# Nanobody design against a Paracoccaceae type I site-specific deoxyribonuclease

This site on a type I site-specific deoxyribonuclease from Paracoccaceae posed a mixed chemical problem. A helix placed hydrophobic side chains among acidic and basic ones, beside a short strand and the N-terminal loop, so a binder had to cover nonpolar surface without leaving buried polar groups unpaired. All structures and binding outcomes here were predicted by computer, not measured.

Target sequence: MAWTSESDLETWMLARLDGLGYACGHGADISPEMRDPERRNFHDAILRKVFAASVRRLNPDLPDGAVNEVMAQVSDEVFAGDLISENRRLHGLMVRGVPVTYHLRGEERHDRARLIDWSDEANTWQAFNQVDMVGRSARIPDLVVYLNGLPLVVVELKGVEGADIEAAFNQIETYKGDIPNLFRTTVFSVISDGLNARYGTLSAGLDRFMRWRTIDGETIVPETKGLALETLTKGY

Starting nanobody: QVQLQESGGGLVQAGGSLRLSCAASGNDVSSNANGWYRQAPGKEREFVAAIFRAGTTLYADSVKGRFTISRDNAKNTVYLQMNSLKPEDTAVYYCASITLDYWGQGTQVTVSS

Backbone model:
């Protein structure tokens, strides 16, 4: 049966990601309004419990104080209205690790906490649709892919009718202005009409969005992890 | 090779309840995302509910709070509990293995006023 709406496209993409091992759900599941929420408030883009658990898993010898320092360095906003510089700063931390200082048995220790398992054996990959964000305005991105609780890919889907790739691109640009916190760690954005897809980095204009293989092919979904990890590395 | 068989459809008065079942063979429901879709006469098919491999659920806005998707892995069966039914819920309901793109033949649900 053919897909006929954006809701159907969202569900279809989530099911494909689920089959590939992503933990999938709805943005309401990570809402600040949940009991013991992942996101501290609607401004916050990070899944804080997942991120903390991932930091502990990848750095099992770090004391809690050091883990809290890592959380603060990544979660606290330091950009003064310059999203590109903040994105570069956080990508540097994601690639090289977060510098931490702590005491162990009276000795001062200096380490770099890993945020990503580059062998991709211990990472947590998640995808949620309809992620409700607030910044300059309230916006609801169609689908967000997370790595270890950090937003990594933002996806804007259009139904087959009104397949206007420029409109999807303009929506992503609107999100960057209205909810920039979602893009602090994002590696690339995907725009798609269910048959065709393009992707582009944070600063790319539409003429710089590259063609990806068709969404009906399994290639867009299997390649997302590899492309995201490669893009992070090459950005450094 | 994968087969999905819906059951539990029928005629019910508005405000009533109905439970649909989807018995699967040829694979385990726990290994896939499974869902329910519906199509009313003259309308496009629309998403109703999904359950992912880990048990997380997703619902269309029009059915949230009224419908509940669940599964029983031991019986290899997916369920849709439909409460507070409205005439607008009248449709053929299809069970799907969304991951594998397999569909049942559908079961008619008719809600009378």
């Amino acid at each position: 049966m053919a897909w006929t709406s954006e809701s159907d496209l969202e569900t279809w993409m989530l099911a494909r990601l689920d089959g590939l091992g992503y933990a999938c759900g709805h943005g309401a599941d990570i809402s600040p309004e949940m009991r013991d929420p992942e996101r501290r408030n609607f401004h916050d883009a990070i899944l804080r419990k997942v991120f903390a658990a991932s930091v502990r898993r990848l750095n099992p010898d770090l004391p809690d104080g050091a883990v809290n320092e890592v959380m603060a360095q990544v979660s606290d906003e330091v950009f003064a209205g310059d999203l590109i510089s903040e994105n570069r700063r956080l990508h540097g931390l994601m690639v090289r690790g977060v510098p931490v200082t702590y005491h162990l048995r009276g000795e001062e220790r200096h380490d770099r906490a890993r945020l990503i398992d580059w062998s991709d054996e211990a990472n947590t990959w998640q995808a949620f649709n309809q992620v409700d964000m607030v910044g300059r305005s309230a916006r609801i991105p169609d689908l967000v892919v997370y790595l270890n609780g950090l937003p990594l890919v933002v996806v804007e889907l259009k139904g087959v009718e009104g397949a206007d790739i420029e409109a999807a691109f303009n929506q992503i640009e609107t999100y960057k202005g209205d909810i920039p916190n979602l893009f602090r760690t994002t590696v690339f954005s995907v725009i798609s009409d269910g048959l065709n897809a393009r992707y582009g980095t944070l600063s790319a204009g539409l003429d710089r969005f590259m063609r990806w293989r068709t969404i009906d092919g399994e290639t867009i979904v299997p390649e997302t992890k590899g492309l995201a990890l490669e893009t992070l590395t090459k950005g450094y | 090779q994968v087969q999905l068989q819906e059951s539990g459809g029928g005629l019910v008065q508005a405000g009533g309840s109905l439970r649909l079942s989807c018995a699967a063979s040829g694979n385990d429901v726990s290994s896939n995302a499974n869902g329910w879709y519906r199509q009313a006469p003259g309308k496009e098919r629309e998403f109703v509910a999904a359950i992912f491999r880990a048990g997380t659920t997703l619902y269309a806005d029009s059915v949230k709070g009224r419908f509940t998707i669940s599964r029983d892995n031991a019986k290899n069966t997916v369920y849709l509990q439909m409460n507070s039914l409205k005439p607008e819920d009248t449709a053929v309901y299809y069970c799907a293995s969304i991951t594998l793109d397999y569909w049942g033949q559908g079961t008619q649900v008719t809600v009378s006023s």

Numbering is sequential along each chain, not by an antibody scheme. Each variant was built on and compared with the incumbent, the best design up to that point.

## 1. A33K/R53K/T56N/T99M

A33K/R53K/T56N/T99M ranked far lower than the starting design. Binder A33 had rested against target A15, while binder R53 formed hydrogen bonds and a salt bridge with target D18. The variant could not be placed reliably, so crowding by lysine at 33 and a weaker hold on D18 remained only possible explanations.

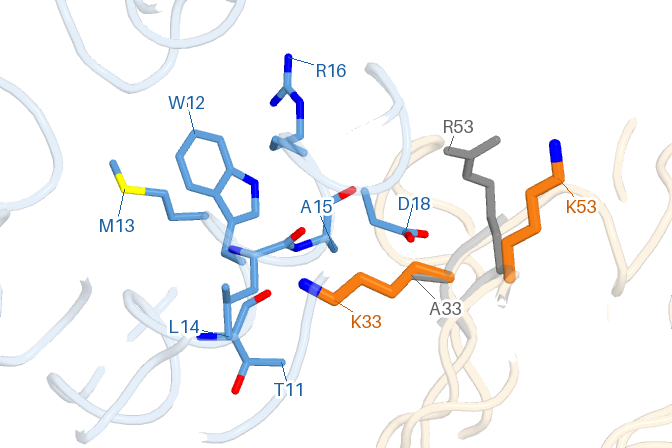
A33K/R53K laid onto the earlier pose near target A15 and D18, with old side chains gray, new ones orange and target residues blue. Here and below, any dashes link polar atoms that lie close in one sampled model; the text follows the consensus of the predictions, so the two can differ.

## 2. T56S/L58I

With T56S/L58I in CDR2, predicted affinity increased greatly, making this variant the incumbent. Binder T56 had only grazed the target, whereas serine hydrogen-bonded to the backbone of target C24. Binder I58 kept leucine's contact with target H26 and added T11 and G25. Either the hydrogen bond or the broader packing could have driven the gain.

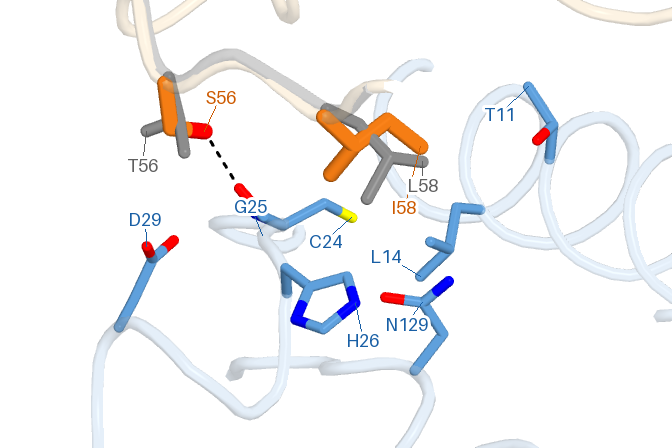
T56S/L58I beside target T11, C24, G25 and H26.

## 3. F52L/R53K

F52L/R53K came out far behind in the prediction, with no dependable binding geometry. The ring of binder F52 had spanned target L14, D18, C24 and G25, next to binder R53. Both substitutions were conservative, but leucine lacks the flat aromatic face and lysine the branched hydrogen-bonding group of arginine, either of which may have mattered.

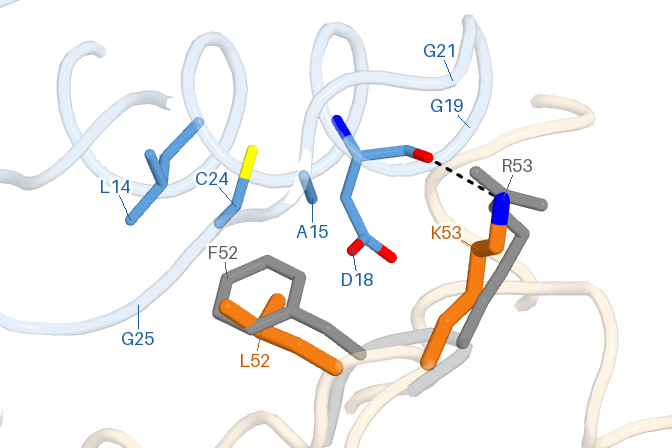
F52L/R53K near target L14, D18 and C24.

## 4. I58L/D101Q

Predicted affinity was lower for I58L/D101Q. Restoring leucine gave up contact with target G25, and binder F47 lost its backbone hydrogen bond to target D8. New packing of binder Q101 against target W12, and of binder I98 against target T11, apparently did not compensate.

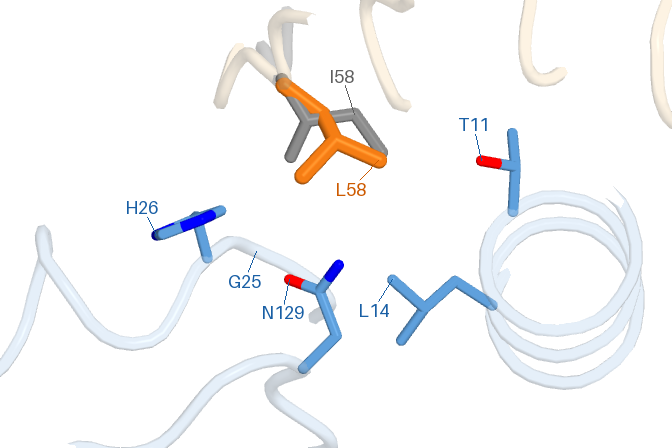
I58L among target T11, G25 and H26.

## 5. A33D/D101A

A33D/D101A sharply decreased predicted affinity and left the binding mode uncertain. Binder D101 had made no consistent contact, so suspicion fell on position 33, where aspartate would have brought a charge against target A15, close to the acidic D18.

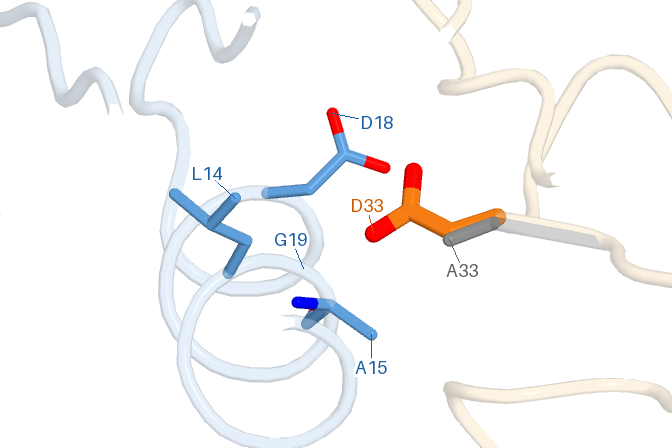
A33D superimposed on the earlier pose, with target A15 and D18.

## 6. N32Q/A33V/R53N/D101L

The N32Q/A33V/R53N/D101L variant ranked far lower. Binder V33 touched target A15 and D18, and binder L101 lay against target M1 and W12, while position 32 lost its faint contact. Binder N53 retained its backbone hydrogen bond to target D18 but none of arginine's other interactions, a loss that may have outweighed the added packing.

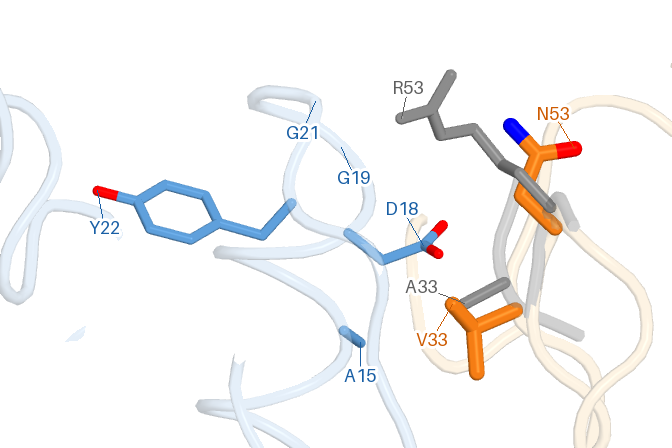
A33V/R53N near target A15, D18 and G19.

## 7. N32R/T99E

N32R/T99E came out ahead in the prediction and became the incumbent. In CDR3, T99 had only brushed the helix; glutamate packed against target A15 and R16 and formed a salt bridge with the latter. Binder R32 stayed peripheral, making E99 the likelier contributor. In the binder framework, R45 gained a salt bridge to target D8, while E44 and F47 lost contacts.

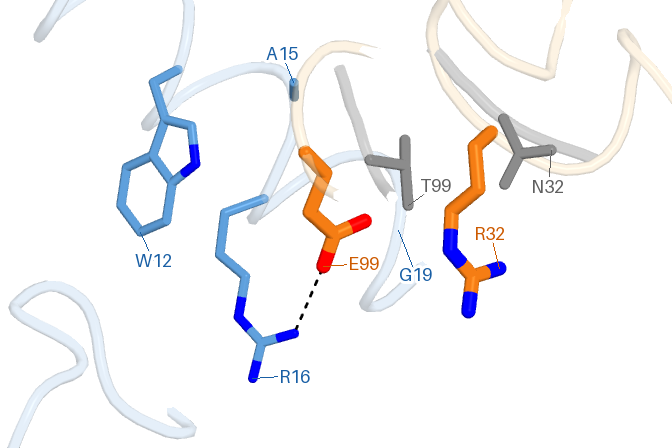
N32R/T99E with target A15, R16 and G19.

## 8. F52W/R53S

For F52W/R53S, predicted affinity was much lower. Tryptophan preserved phenylalanine's contacts and added target A15, and serine still hydrogen-bonded to target D18. However, arginine's packing on D18 and its bond to that residue's backbone disappeared, as did the salt bridge between binder R45 and target D8. Those losses may have contributed, although the larger ring could not be cleared of blame.

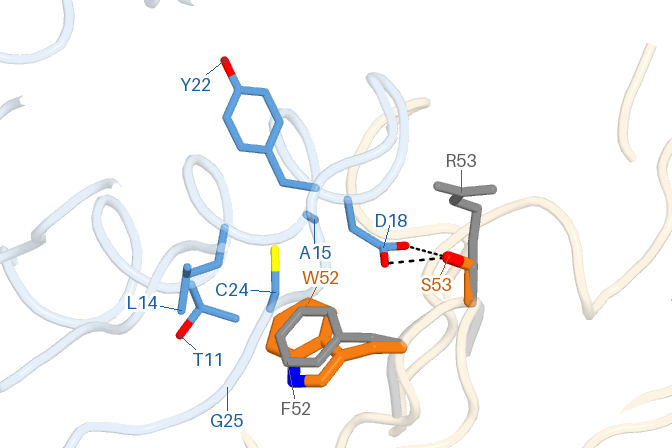
F52W/R53S beside target L14, A15, D18 and C24.

## 9. R32K/I58W

R32K/I58W fell far behind the incumbent in the prediction. Binder K32 remained marginal, like the arginine before it. Binder W58 lost target G25 but reached T11 and N129 and hydrogen-bonded to H26. These contacts did not explain so large a drop.

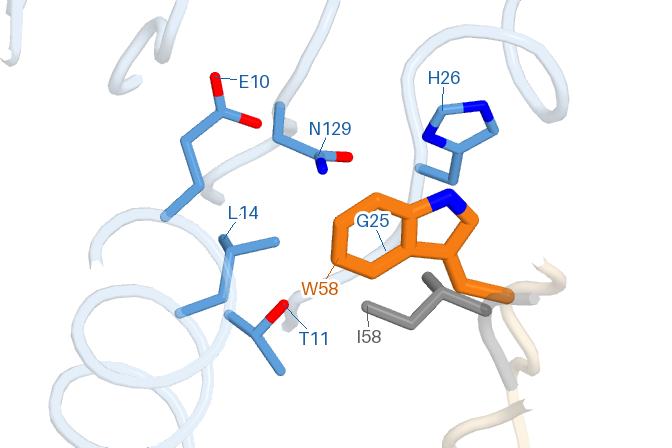
I58W among target T11, G25, H26 and N129.

## 10. R53Y/D101S

Predicted affinity decreased steeply with R53Y/D101S. Binder Y53 held target D18 only through its own backbone, suggesting that a phenol ring could not stand in for arginine. Binder S101 also gave up the hydrogen bond and close packing that aspartate had made with target M1 in the incumbent.

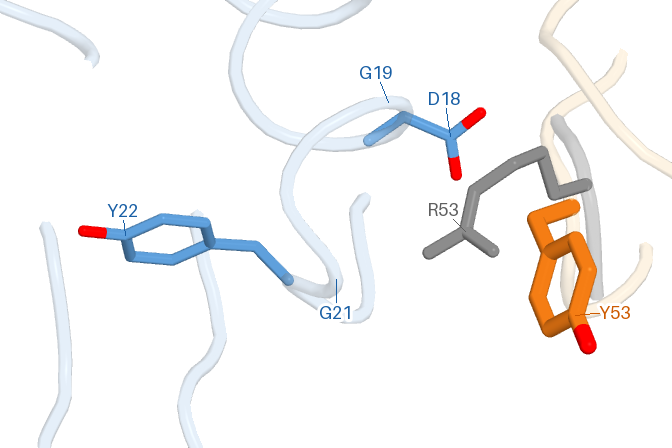
R53Y near target D18, G21 and Y22.

## 11. S56N/D101E

S56N/D101E left predicted affinity essentially unchanged, and the incumbent stayed. Asparagine maintained serine's hydrogen bond to the backbone of target C24. The longer acid at binder position 101 exchanged target M1 for W3, which binder Y37 and I98 also contacted. Meanwhile, binder R32 approached the like-charged target R16, possibly offsetting any benefit.

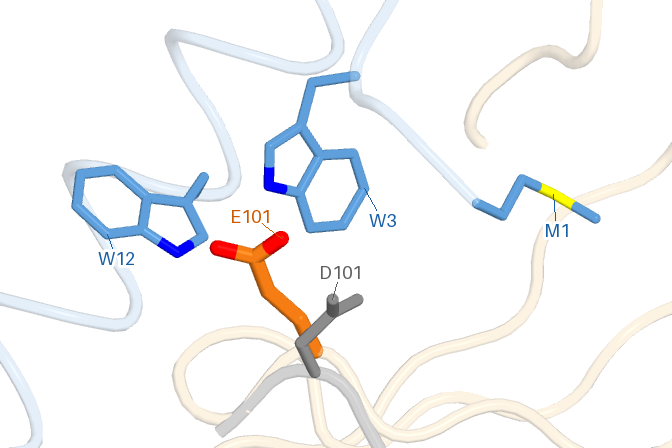
D101E with target M1, W3 and W12.

## 12. D28P/A54L/I58Q/D101R

D28P/A54L/I58Q/D101R ranked higher and was carried forward. Binder L54 reached target A23, where alanine had made no lasting contact. Binder Q58 kept target H26 and traded G25 packing for a hydrogen bond to N129. Position 101 shifted from target M1 to W3 and W12, whose rings are chemically good partners for arginine. Binder P28, like the aspartate, stayed off the interface.

The unchanged binder R53 lost its packing on target D18 but gained hydrogen bonds to the backbone of G21 and Y22. No single substitution could be credited.

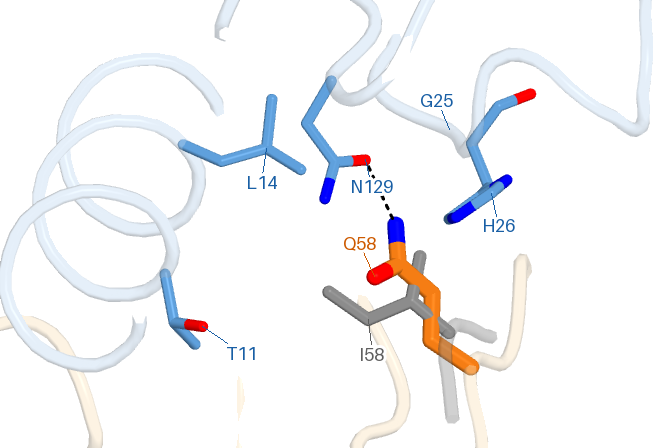
I58Q beside target G25, H26 and N129.

## 13. A33R/I98L

Predicted affinity was far lower with A33R/I98L, and no trustworthy complex emerged. Binder A33 and I98 had both leaned on target A15, with I98 also covering target T11. Arginine plausibly overfilled this space, though leucine's different branching may also have hurt.

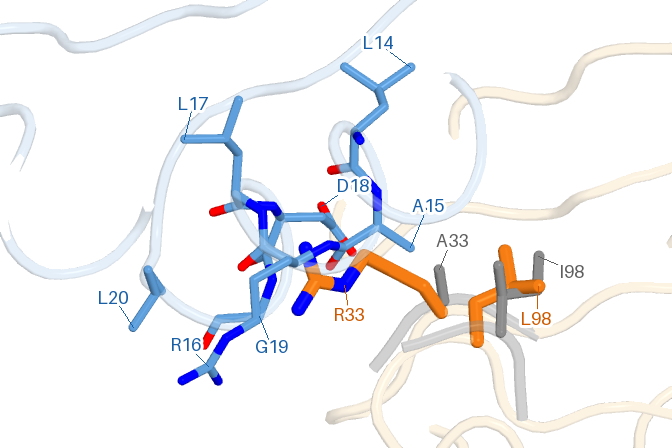
A33R/I98L overlaid on the earlier pose, near target L14, A15 and R16.

## 14. A33Y/R53F/S56Y/R101V

A33Y/R53F/S56Y/R101V ranked far below the incumbent and could not be positioned with confidence. It replaced the arginines that had engaged target D18, G21 and Y22 on one side and W3 and W12 on the other. It also put bulky rings where small binder residues had faced target A15 and C24. Both lost interactions and crowding were plausible causes.

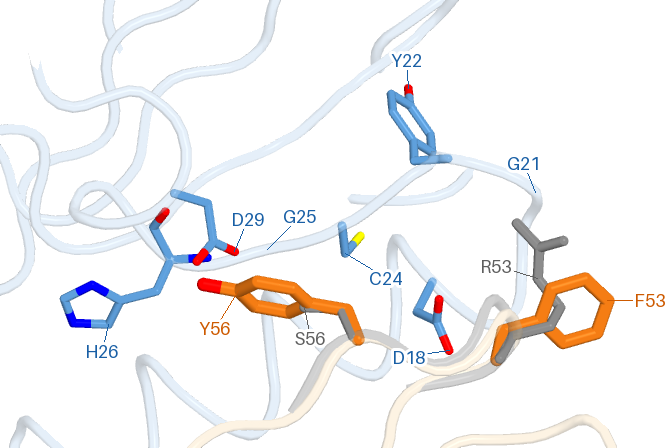
R53F/S56Y laid onto the earlier pose, with target D18, Y22, C24 and D29.

## What this target wants from a binder

Variant 12 was the overall best, ranking far higher than the start, with a confidently predicted interface. It carried D28P/N32R/A54L/T56S/L58Q/T99E/D101R.

Final sequence: QVQLQESGGGLVQAGGSLRLSCAASGNPVSSRANGWYRQAPGKEREFVAAIFRLGSTQYADSVKGRFTISRDNAKNTVYLQMNSLKPEDTAVYYCASIELRYWGQGTQVTVSS

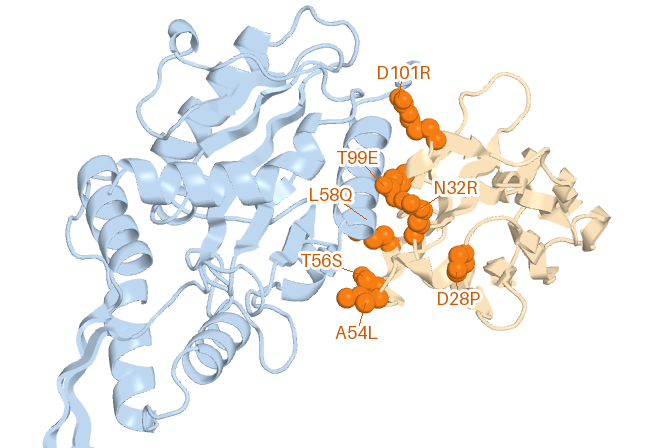
The whole final complex, with the target pale blue, the binder pale orange and side chains that differ from the start as orange spheres.

The predictions favored keeping a binder core of small A33 and hydrophobic I98 against target A15, aromatic F52 across target L14 and C24, and R53 bonded to target D18 and the nearby backbone. Every variant that altered this core fell far behind, although each carried more than one substitution.

Around the core, they favored an acid at binder position 99 facing target R16, leucine at 54 against target A23, and arginine at 101 against target W3 and W12. Serine or asparagine suited position 56, and isoleucine or glutamine suited 58, beside target H26. These preferences also came from combined substitutions.

The predictions argued against enlarging or charging binder position 33, replacing R53 even with lysine, and, less certainly, placing tryptophan at 52 or 58.